# Nanobody mutations against an HTH arsR-type protein

The target is an HTH arsR-type domain-containing protein from Actinomycetes.

Target sequence: MLRTPTDETRLRILAWLKEPPAAADGVTADAVAERFSLPRPVAVTHLRLLEATGMLRTSRSAGRVRYHRDDVRIAEVARMFEKGW

Starting nanobody, numbered sequentially along the chain: EVQLQESGGGLVQAGGSLRLSCAASGSISSDDSMGWYRQAPGKQREVVAVISDGGSANYVDSVKGRFTISRDNAKNTVYLQMNSLKPEDTAVYYCNVISIVTIRLGEWGKGTLVTVSS

The predicted pose of the binder on its target:
């Protein structure tokens, strides 16, 4: 079974990350919480799940964690599980 | 159903350049990315480069600065410009459509062979 981010909110986060400037700069947990009207701990939970599945990578900028869509990693995961297990 | 046809491979000396093309038949979703993969003899097929529907390109470290992925949406075609080729780049190159949201690939084409001699 391919593990995917099937939750509606996580899919919306991934879709948002296609758009500039989020696509270029990444997003913080605070930005996600504001964008989707979520409590910050809920936003962090979604982001950590996306990171754990390989959909996001993190970087540190100005002392803040930013989450970036990792399209190369997503493409590798899609290849790894294309034939099933 | 998207069918993909890779072309542009060949034999080239180290330091040379090649441009690969990937023609897609049918419609590619506006949400889909396109990617190039390669498979060297005895190795797993690996991702090389990915380009989003908006044109954002991402590369694996081993090709960054040498390879450029681009797309021409009017021609439904994706390109891989490969410069400063090394013998380690020898592989069959494949393109595919990648659903970033569902983490799924389309069907593979036949690929195009790139051989880099020293």
């Amino acid at each position: 079974m391919l593990r995917t981010p099937t939750d509606e909110t996580r899919l919306r986060i991934l879709a948002w990350l296609k758009e500039p400037p989020a696509a270029a700069d990444g997003v913080t947990a605070d930005a996600v919480a504001e964008r989707f009207s979520l409590p910050r701990p809920v936003a962090v939970t979604h982001l950590r799940l996306l990171e754990a599945t390989g959909m996001l990578r993190t970087s540190r900028s100005a002392g803040r964690v930013r989450y970036h869509r990792d399209d190369v990693r997503i493409a590798e995961v899609a290849r790894m599980f294309e034939k099933g297990w | 159903e998207v069918q993909l046809q890779e072309s542009g491979g060949g034999l080239v000396q180290a330091g040379g350049s090649l441009r690969l093309s990937c023609a897609a038949s049918g419609s590619i979703s506006s949400d889909d990315s396109m990617g190039w993969y390669r498979q060297a003899p005895g190795k797993q097929r690996e991702v090389v480069a990915v380009i989003s529907d908006g044109g954002s390109a991402n590369y694996v470290d081993s090709v960054k600065g040498r390879f450029t992925i681009s797309r021409d949406n009017a021609k439904n075609t994706v390109y891989l410009q490969m410069n400063s080729l090394k013998p380690e780049d020898t592989a069959v190159y494949y393109c595919n459509v990648i659903s970033i949201v569902t983490i799924r690939l389309g069907e593979w084409g036949k690929g195009t062979l790139v051989t880099v001699s020293s």

All structures and outcomes here are computed predictions rather than measurements, and real binding may differ.

## CDR side chains along the target's late helix

The first candidate carries S52N in the binder's CDR2, where the serine only grazes target R69. Predicted affinity is about the same, and the starting design remains the parent. N52 makes no lasting contact with the target, which suggests that exchanging these small polar residues neither adds nor removes much.

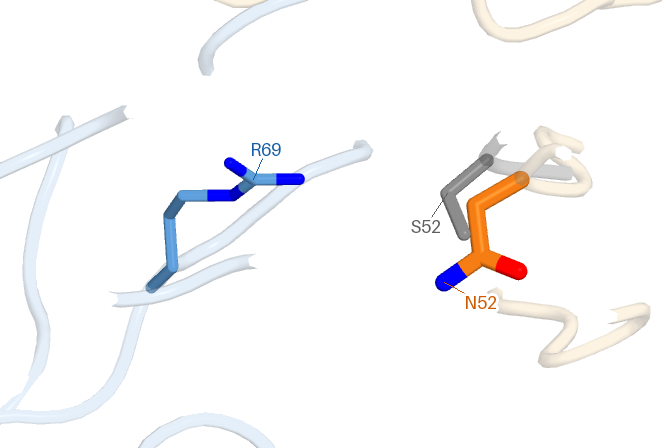
S52N beside target R69, with the old side chain in gray, the new one in orange and the target in blue. Throughout, dashed lines are the polar contacts of just the one model drawn; the text follows the consensus of the predictions, so the two can differ.

T102D/L105Y changes two CDR3 positions: T102 brushes target T4, and L105 rests against target A78 and R79. Predicted affinity is far lower, so the pair is dropped. The binder can no longer be placed reliably on the target. The added negative charge or the bulky phenol could be responsible, but this candidate cannot separate them.

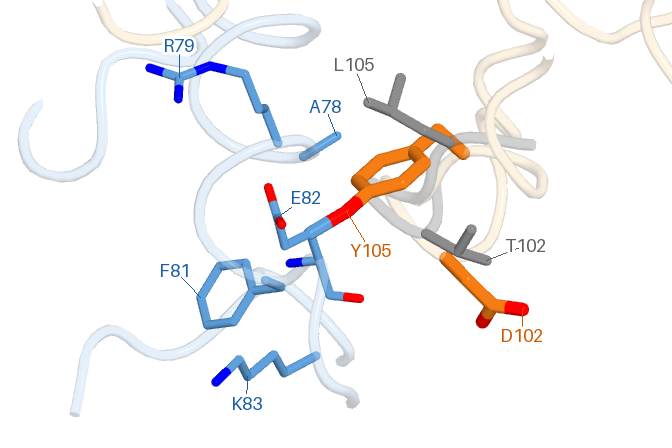
T102D/L105Y with target A78, R79, F81, E82 and K83.

S33I replaces a CDR1 serine that has no steady contact with the target. Predicted affinity is higher, and this candidate becomes the parent. I33 lies against target D71, while binder I103 loses its contact with target V77. The larger, branched side chain probably fills space that serine cannot reach, since even a charged residue such as aspartate offers some carbon surface for packing.

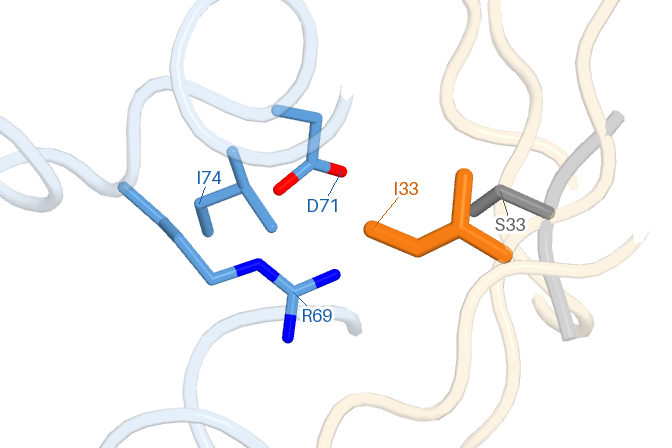
S33I with target R69, D71 and I74.

V50H/G54Y alters CDR2, where V50 sits against target D71 and V72 and G54 makes no stable contact. The result is a far lower predicted affinity, and neither mutation is kept. No dependable binding arrangement emerges. Histidine may fit poorly in the space valine occupies, though replacing a flexible glycine could also distort the loop.

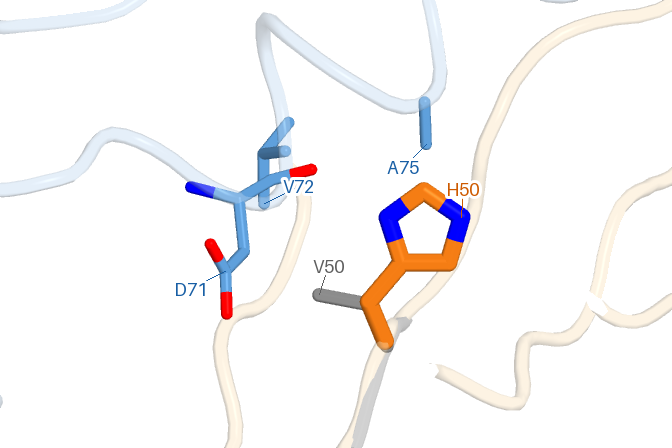
V50H laid onto the parent's pose, with target D71, V72 and A75.

I103R puts a long, charged side chain in CDR3, where isoleucine contacts target M55 and A78. Predicted affinity is essentially unchanged, and the parent stays. R103 lies against target W85 and hydrogen-bonds to the backbones of target T4 and W85, but comes close to the like charge of target R3. Binder I33 gains contact with target I74, and binder I98 with target A78, while binder I100 loses its packing against target L14, R69 and I74. The gains and losses plausibly cancel.

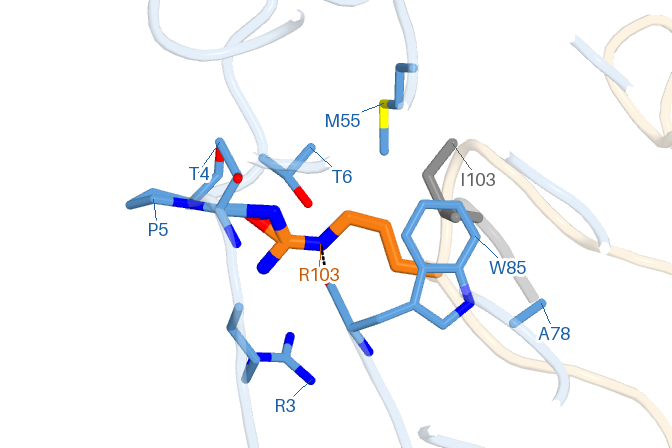
I103R with target R3, T4, T6, M55, A78 and W85.

## The surface around target K18, D71 and V72

S52Y places an aromatic ring where the parent's serine lightly touches target R69 and D71. Predicted affinity is far lower, and the serine is retained. The modelled complex is too uncertain to show new contacts. Asparagine is tolerated here in the starting design, so the likely problem is a shortage of room for something as large as tyrosine.

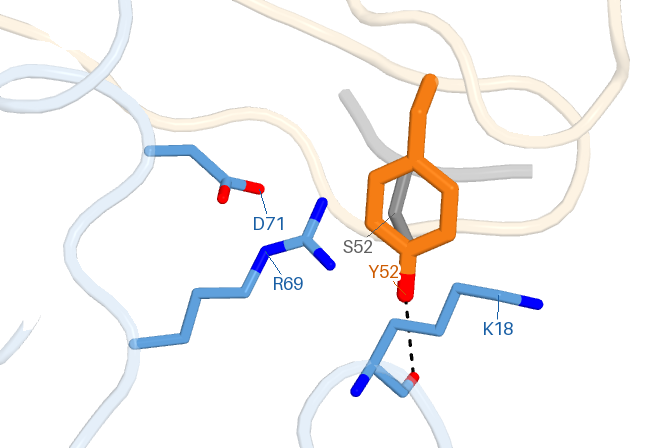
S52Y with target K18, R69 and D71.

In N58H/L105Y, the CDR2 asparagine being replaced skims target D71 and V72, and the CDR3 leucine meets target A78, R79 and E82. This pair has a far lower predicted affinity and is set aside. Its position on the target is unresolved. Both candidates containing L105Y fare this way, which casts suspicion on the tyrosine, although each carries a second mutation.

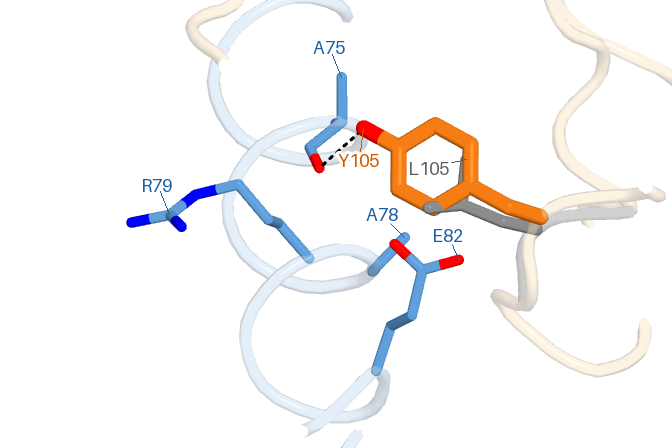
L105Y with target A75, A78, R79 and E82.

S30R/N58T changes a CDR1 serine whose backbone hydrogen-bonds to target K18, along with the same asparagine near target D71 and V72. Predicted affinity holds level, so the parent is unchanged. R30 keeps the hydrogen bond, as one might expect when the main chain supplies it. T58 settles against target V72, but this added contact brings no evident net benefit.

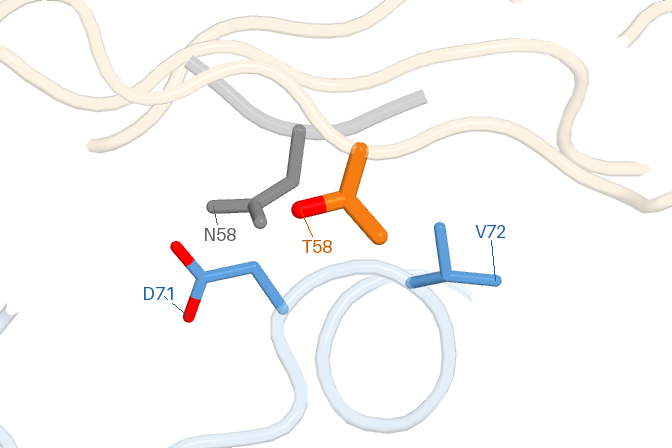
N58T with target D71 and V72.

Next is V50L/Y59T in CDR2. In the parent, V50 presses against target D71 and V72, and Y59 only just reaches target V72. Predicted affinity comes out far lower, and both mutations are discarded. No reliable docking is found. Leucine preserves hydrophobicity, so position 50 may be sensitive to size and shape, but the loss of the tyrosine could also matter.

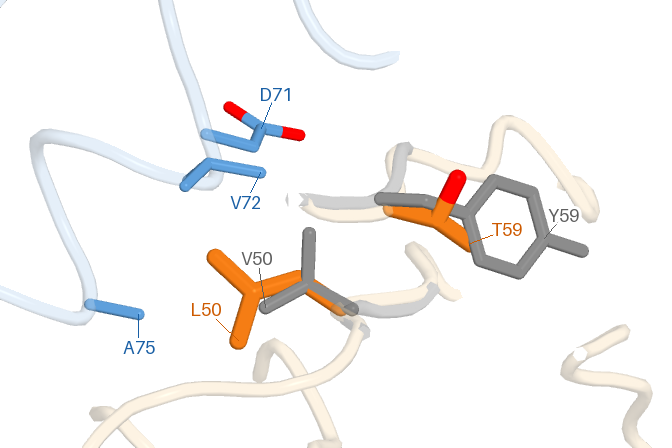
V50L/Y59T laid onto the parent's pose, with target D71, V72 and A75.

S30A/D31N modifies CDR1 residues that engage target K18, S30 through its backbone and D31 through a salt bridge. There is no appreciable change in predicted affinity, and the parent stands. A30 preserves the backbone bond, N31 merely brushes the lysine, and binder Q44 gains a hydrogen bond to target R79. Either the salt bridge contributes little, as is common for exposed ion pairs, or the new bond offsets its loss.

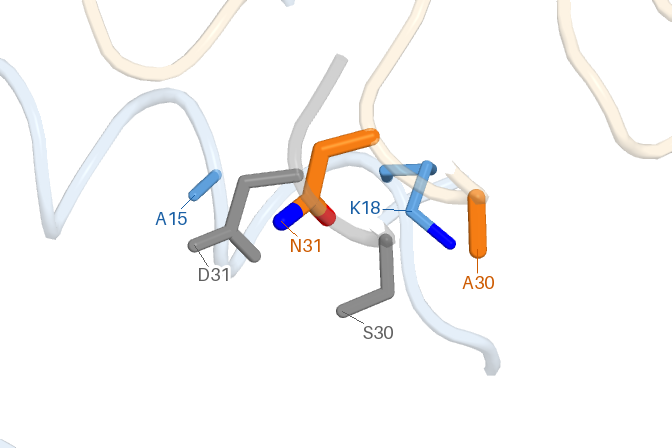
S30A/D31N with target A15 and K18.

## The base of CDR3 and target A75

V50T/I98Y replaces the CDR2 valine next to target D71 and V72 and the CDR3 isoleucine that covers target A75. Predicted affinity is far lower than the parent's, and the pair is not carried forward. The binder's placement becomes uncertain. Threonine has roughly valine's shape but adds a hydroxyl, while tyrosine brings much more bulk toward the helix, and either could upset the fit.

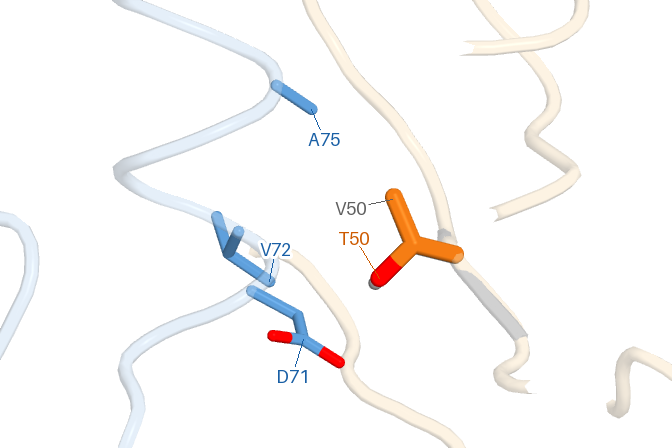
V50T laid onto the parent's pose, with target D71, V72 and A75.

I98G, on its own, removes the side chain lying over target A75. This gives a far lower predicted affinity, so I98 stays. There is no trustworthy complex to inspect, but the single mutation shows that this position matters. Glycine probably leaves a gap against the helix and may also loosen the base of CDR3.

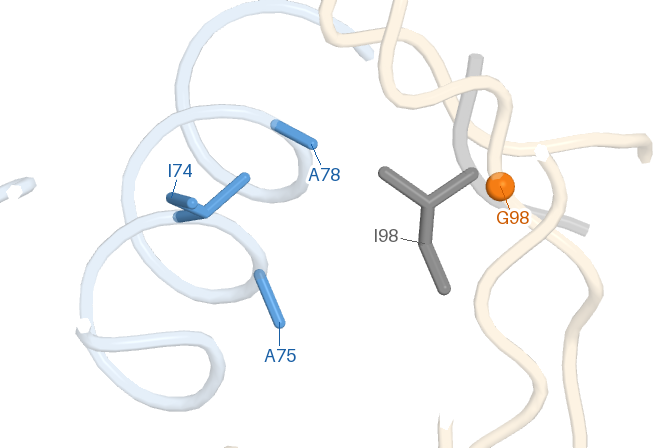
I98G with target I74, A75 and A78.

S30M/I98E changes the serine whose backbone bonds to target K18 and, again, the isoleucine on target A75. Predicted affinity is far lower here too, and the parent is kept. The prediction does not settle on a binding mode. Because position 30 accepts arginine and alanine in other pairs, I98E is the likelier cause: burying a carboxylate against alanine would cost it its water without supplying a partner charge.

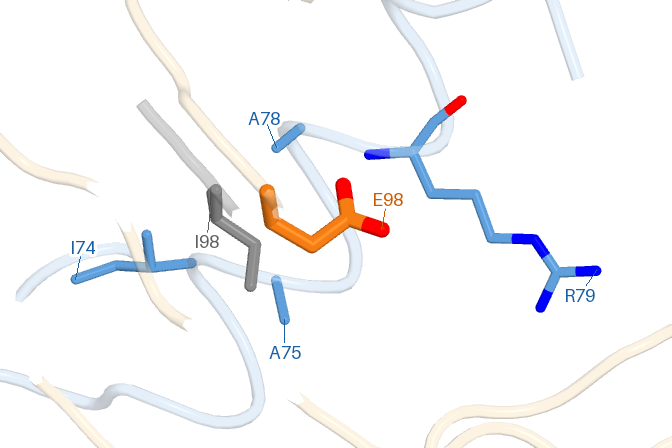
I98E with target I74, A75, A78 and R79.

## CDR3 and the two ends of the target chain

Y59R/I103R combines a mutation at the CDR2 tyrosine that grazes target V72 with one at the CDR3 isoleucine touching target M55 and A78. Predicted affinity is far higher, and this candidate is the new parent. R103 lies along target M55 and W85 and forms a main-chain hydrogen bond with the latter, though it remains near the positive charge of target R3. R59 scarcely reaches target V72. Binder I33 gains contact with target I74, binder I98 with target A78, and the backbone of binder D53 bonds to target K18. Binder I100 and L105 lose their packing on target R69 and R79, respectively.

I103R alone makes little difference to the same parent, so Y59R matters, at least alongside R103. The faint contact of R59 does not explain why. One possible contribution is that CDR3 now engages target W85 without giving up target M55 and I74.

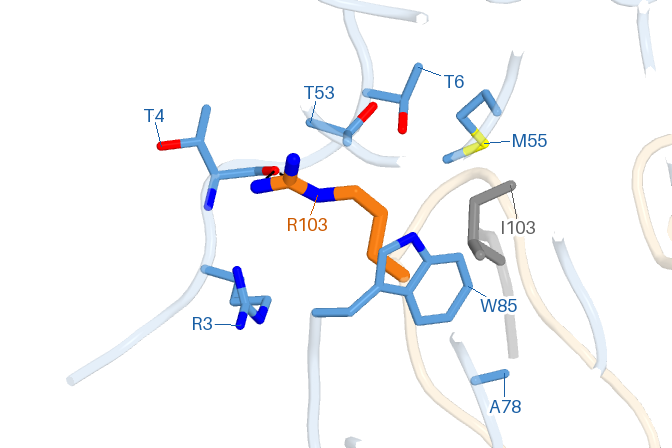
I103R with target R3, T4, T6, M55, A78 and W85.

I100L/T102I follows in CDR3. I100 contacts target L11, M55 and I74 and bonds through its backbone to target T6, whereas T102 has no consistent partner. With a higher predicted affinity, the pair is carried forward. L100 keeps those contacts except the one with target L11, and I102 lightly touches target R3. The backbone of binder V101 gains a hydrogen bond to target T6, and binder R103 also bonds to that threonine. The loop may be seated better against the target's N-terminal segment, but neither mutation can be credited alone.

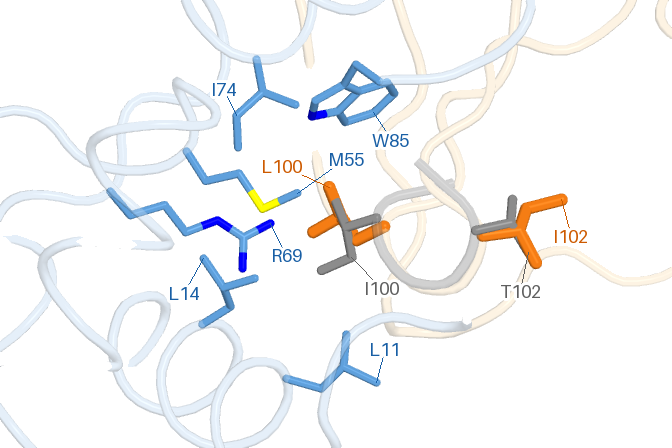
I100L/T102I with target L11, L14, M55, R69, I74 and W85.

I33V/L105F shortens the CDR1 residue lying on target D71 and I74 and enlarges the CDR3 residue on target A78. Predicted affinity is lower, and the parent is retained. V33 reaches only target D71, while F105 spreads over target A78, R79 and E82. Binder S52 gains a hydrogen bond to target D71, and binder I98 meets target I74. However, hydrogen bonds are lost between binder Y37 and the backbone of target A75, and between binder R103 and target T6. The shorter valine, a shift caused by the ring, or both may outweigh the added contacts.

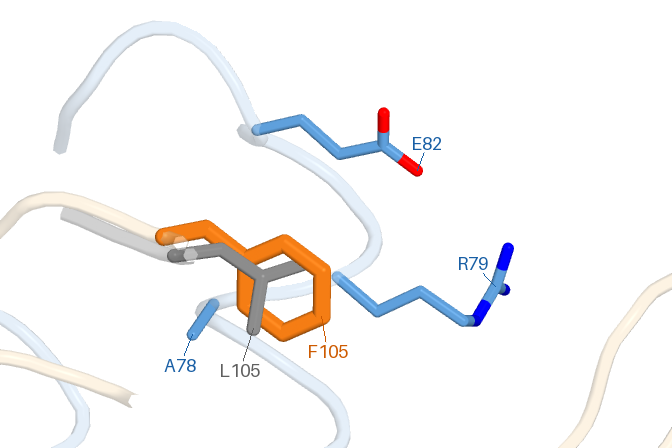
L105F with target A78, R79 and E82.

## The whole interface

The best design overall carries S33I/Y59R/I100L/T102I/R103 in place of the starting residues, the last through I103R. Its predicted affinity is far higher than the starting nanobody's, and its interface is modelled with confidence.

Final sequence: EVQLQESGGGLVQAGGSLRLSCAASGSISSDDIMGWYRQAPGKQREVVAVISDGGSANRVDSVKGRFTISRDNAKNTVYLQMNSLKPEDTAVYYCNVISLVIRRLGEWGKGTLVTVSS

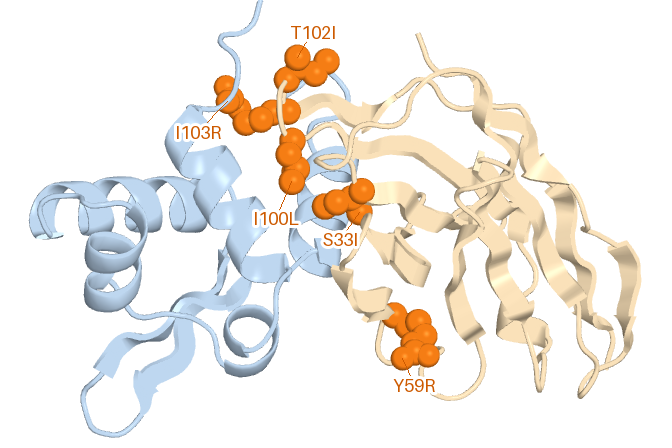
The final complex, with the target in pale blue, the binder in pale orange and side chains that differ from the start as orange spheres.

The predictions favor aliphatic side chains of moderate size against the target helix from D71 to R79, supplied by binder I33, V47, V50, I98, L100 and L105. Single mutations support I33 and I98 most directly. Framework residues, never varied here, add hydrogen bonds: binder Y37 to the backbone of target A75, the backbone of binder R45 to target R79, and binder W108 to target E82.

At the target's chain ends, the favored CDR3 presents the backbone of L100 and V101 to target T6 and lays R103 against target M55 and W85. That arginine accompanies a predicted gain only when binder R59 is also present. Near target K18, the backbones of binder S30 and D53 make the bonds, and the side chains at binder positions 30 and 31 appear more forgiving.

The predictions disfavor tyrosine at binder position 52 and removal of the side chain at 98. With less certainty, because the mutations come in pairs, they also argue against a charged or aromatic residue at 98, an aromatic ring at 105, and replacing the compact, nonpolar valine at 50.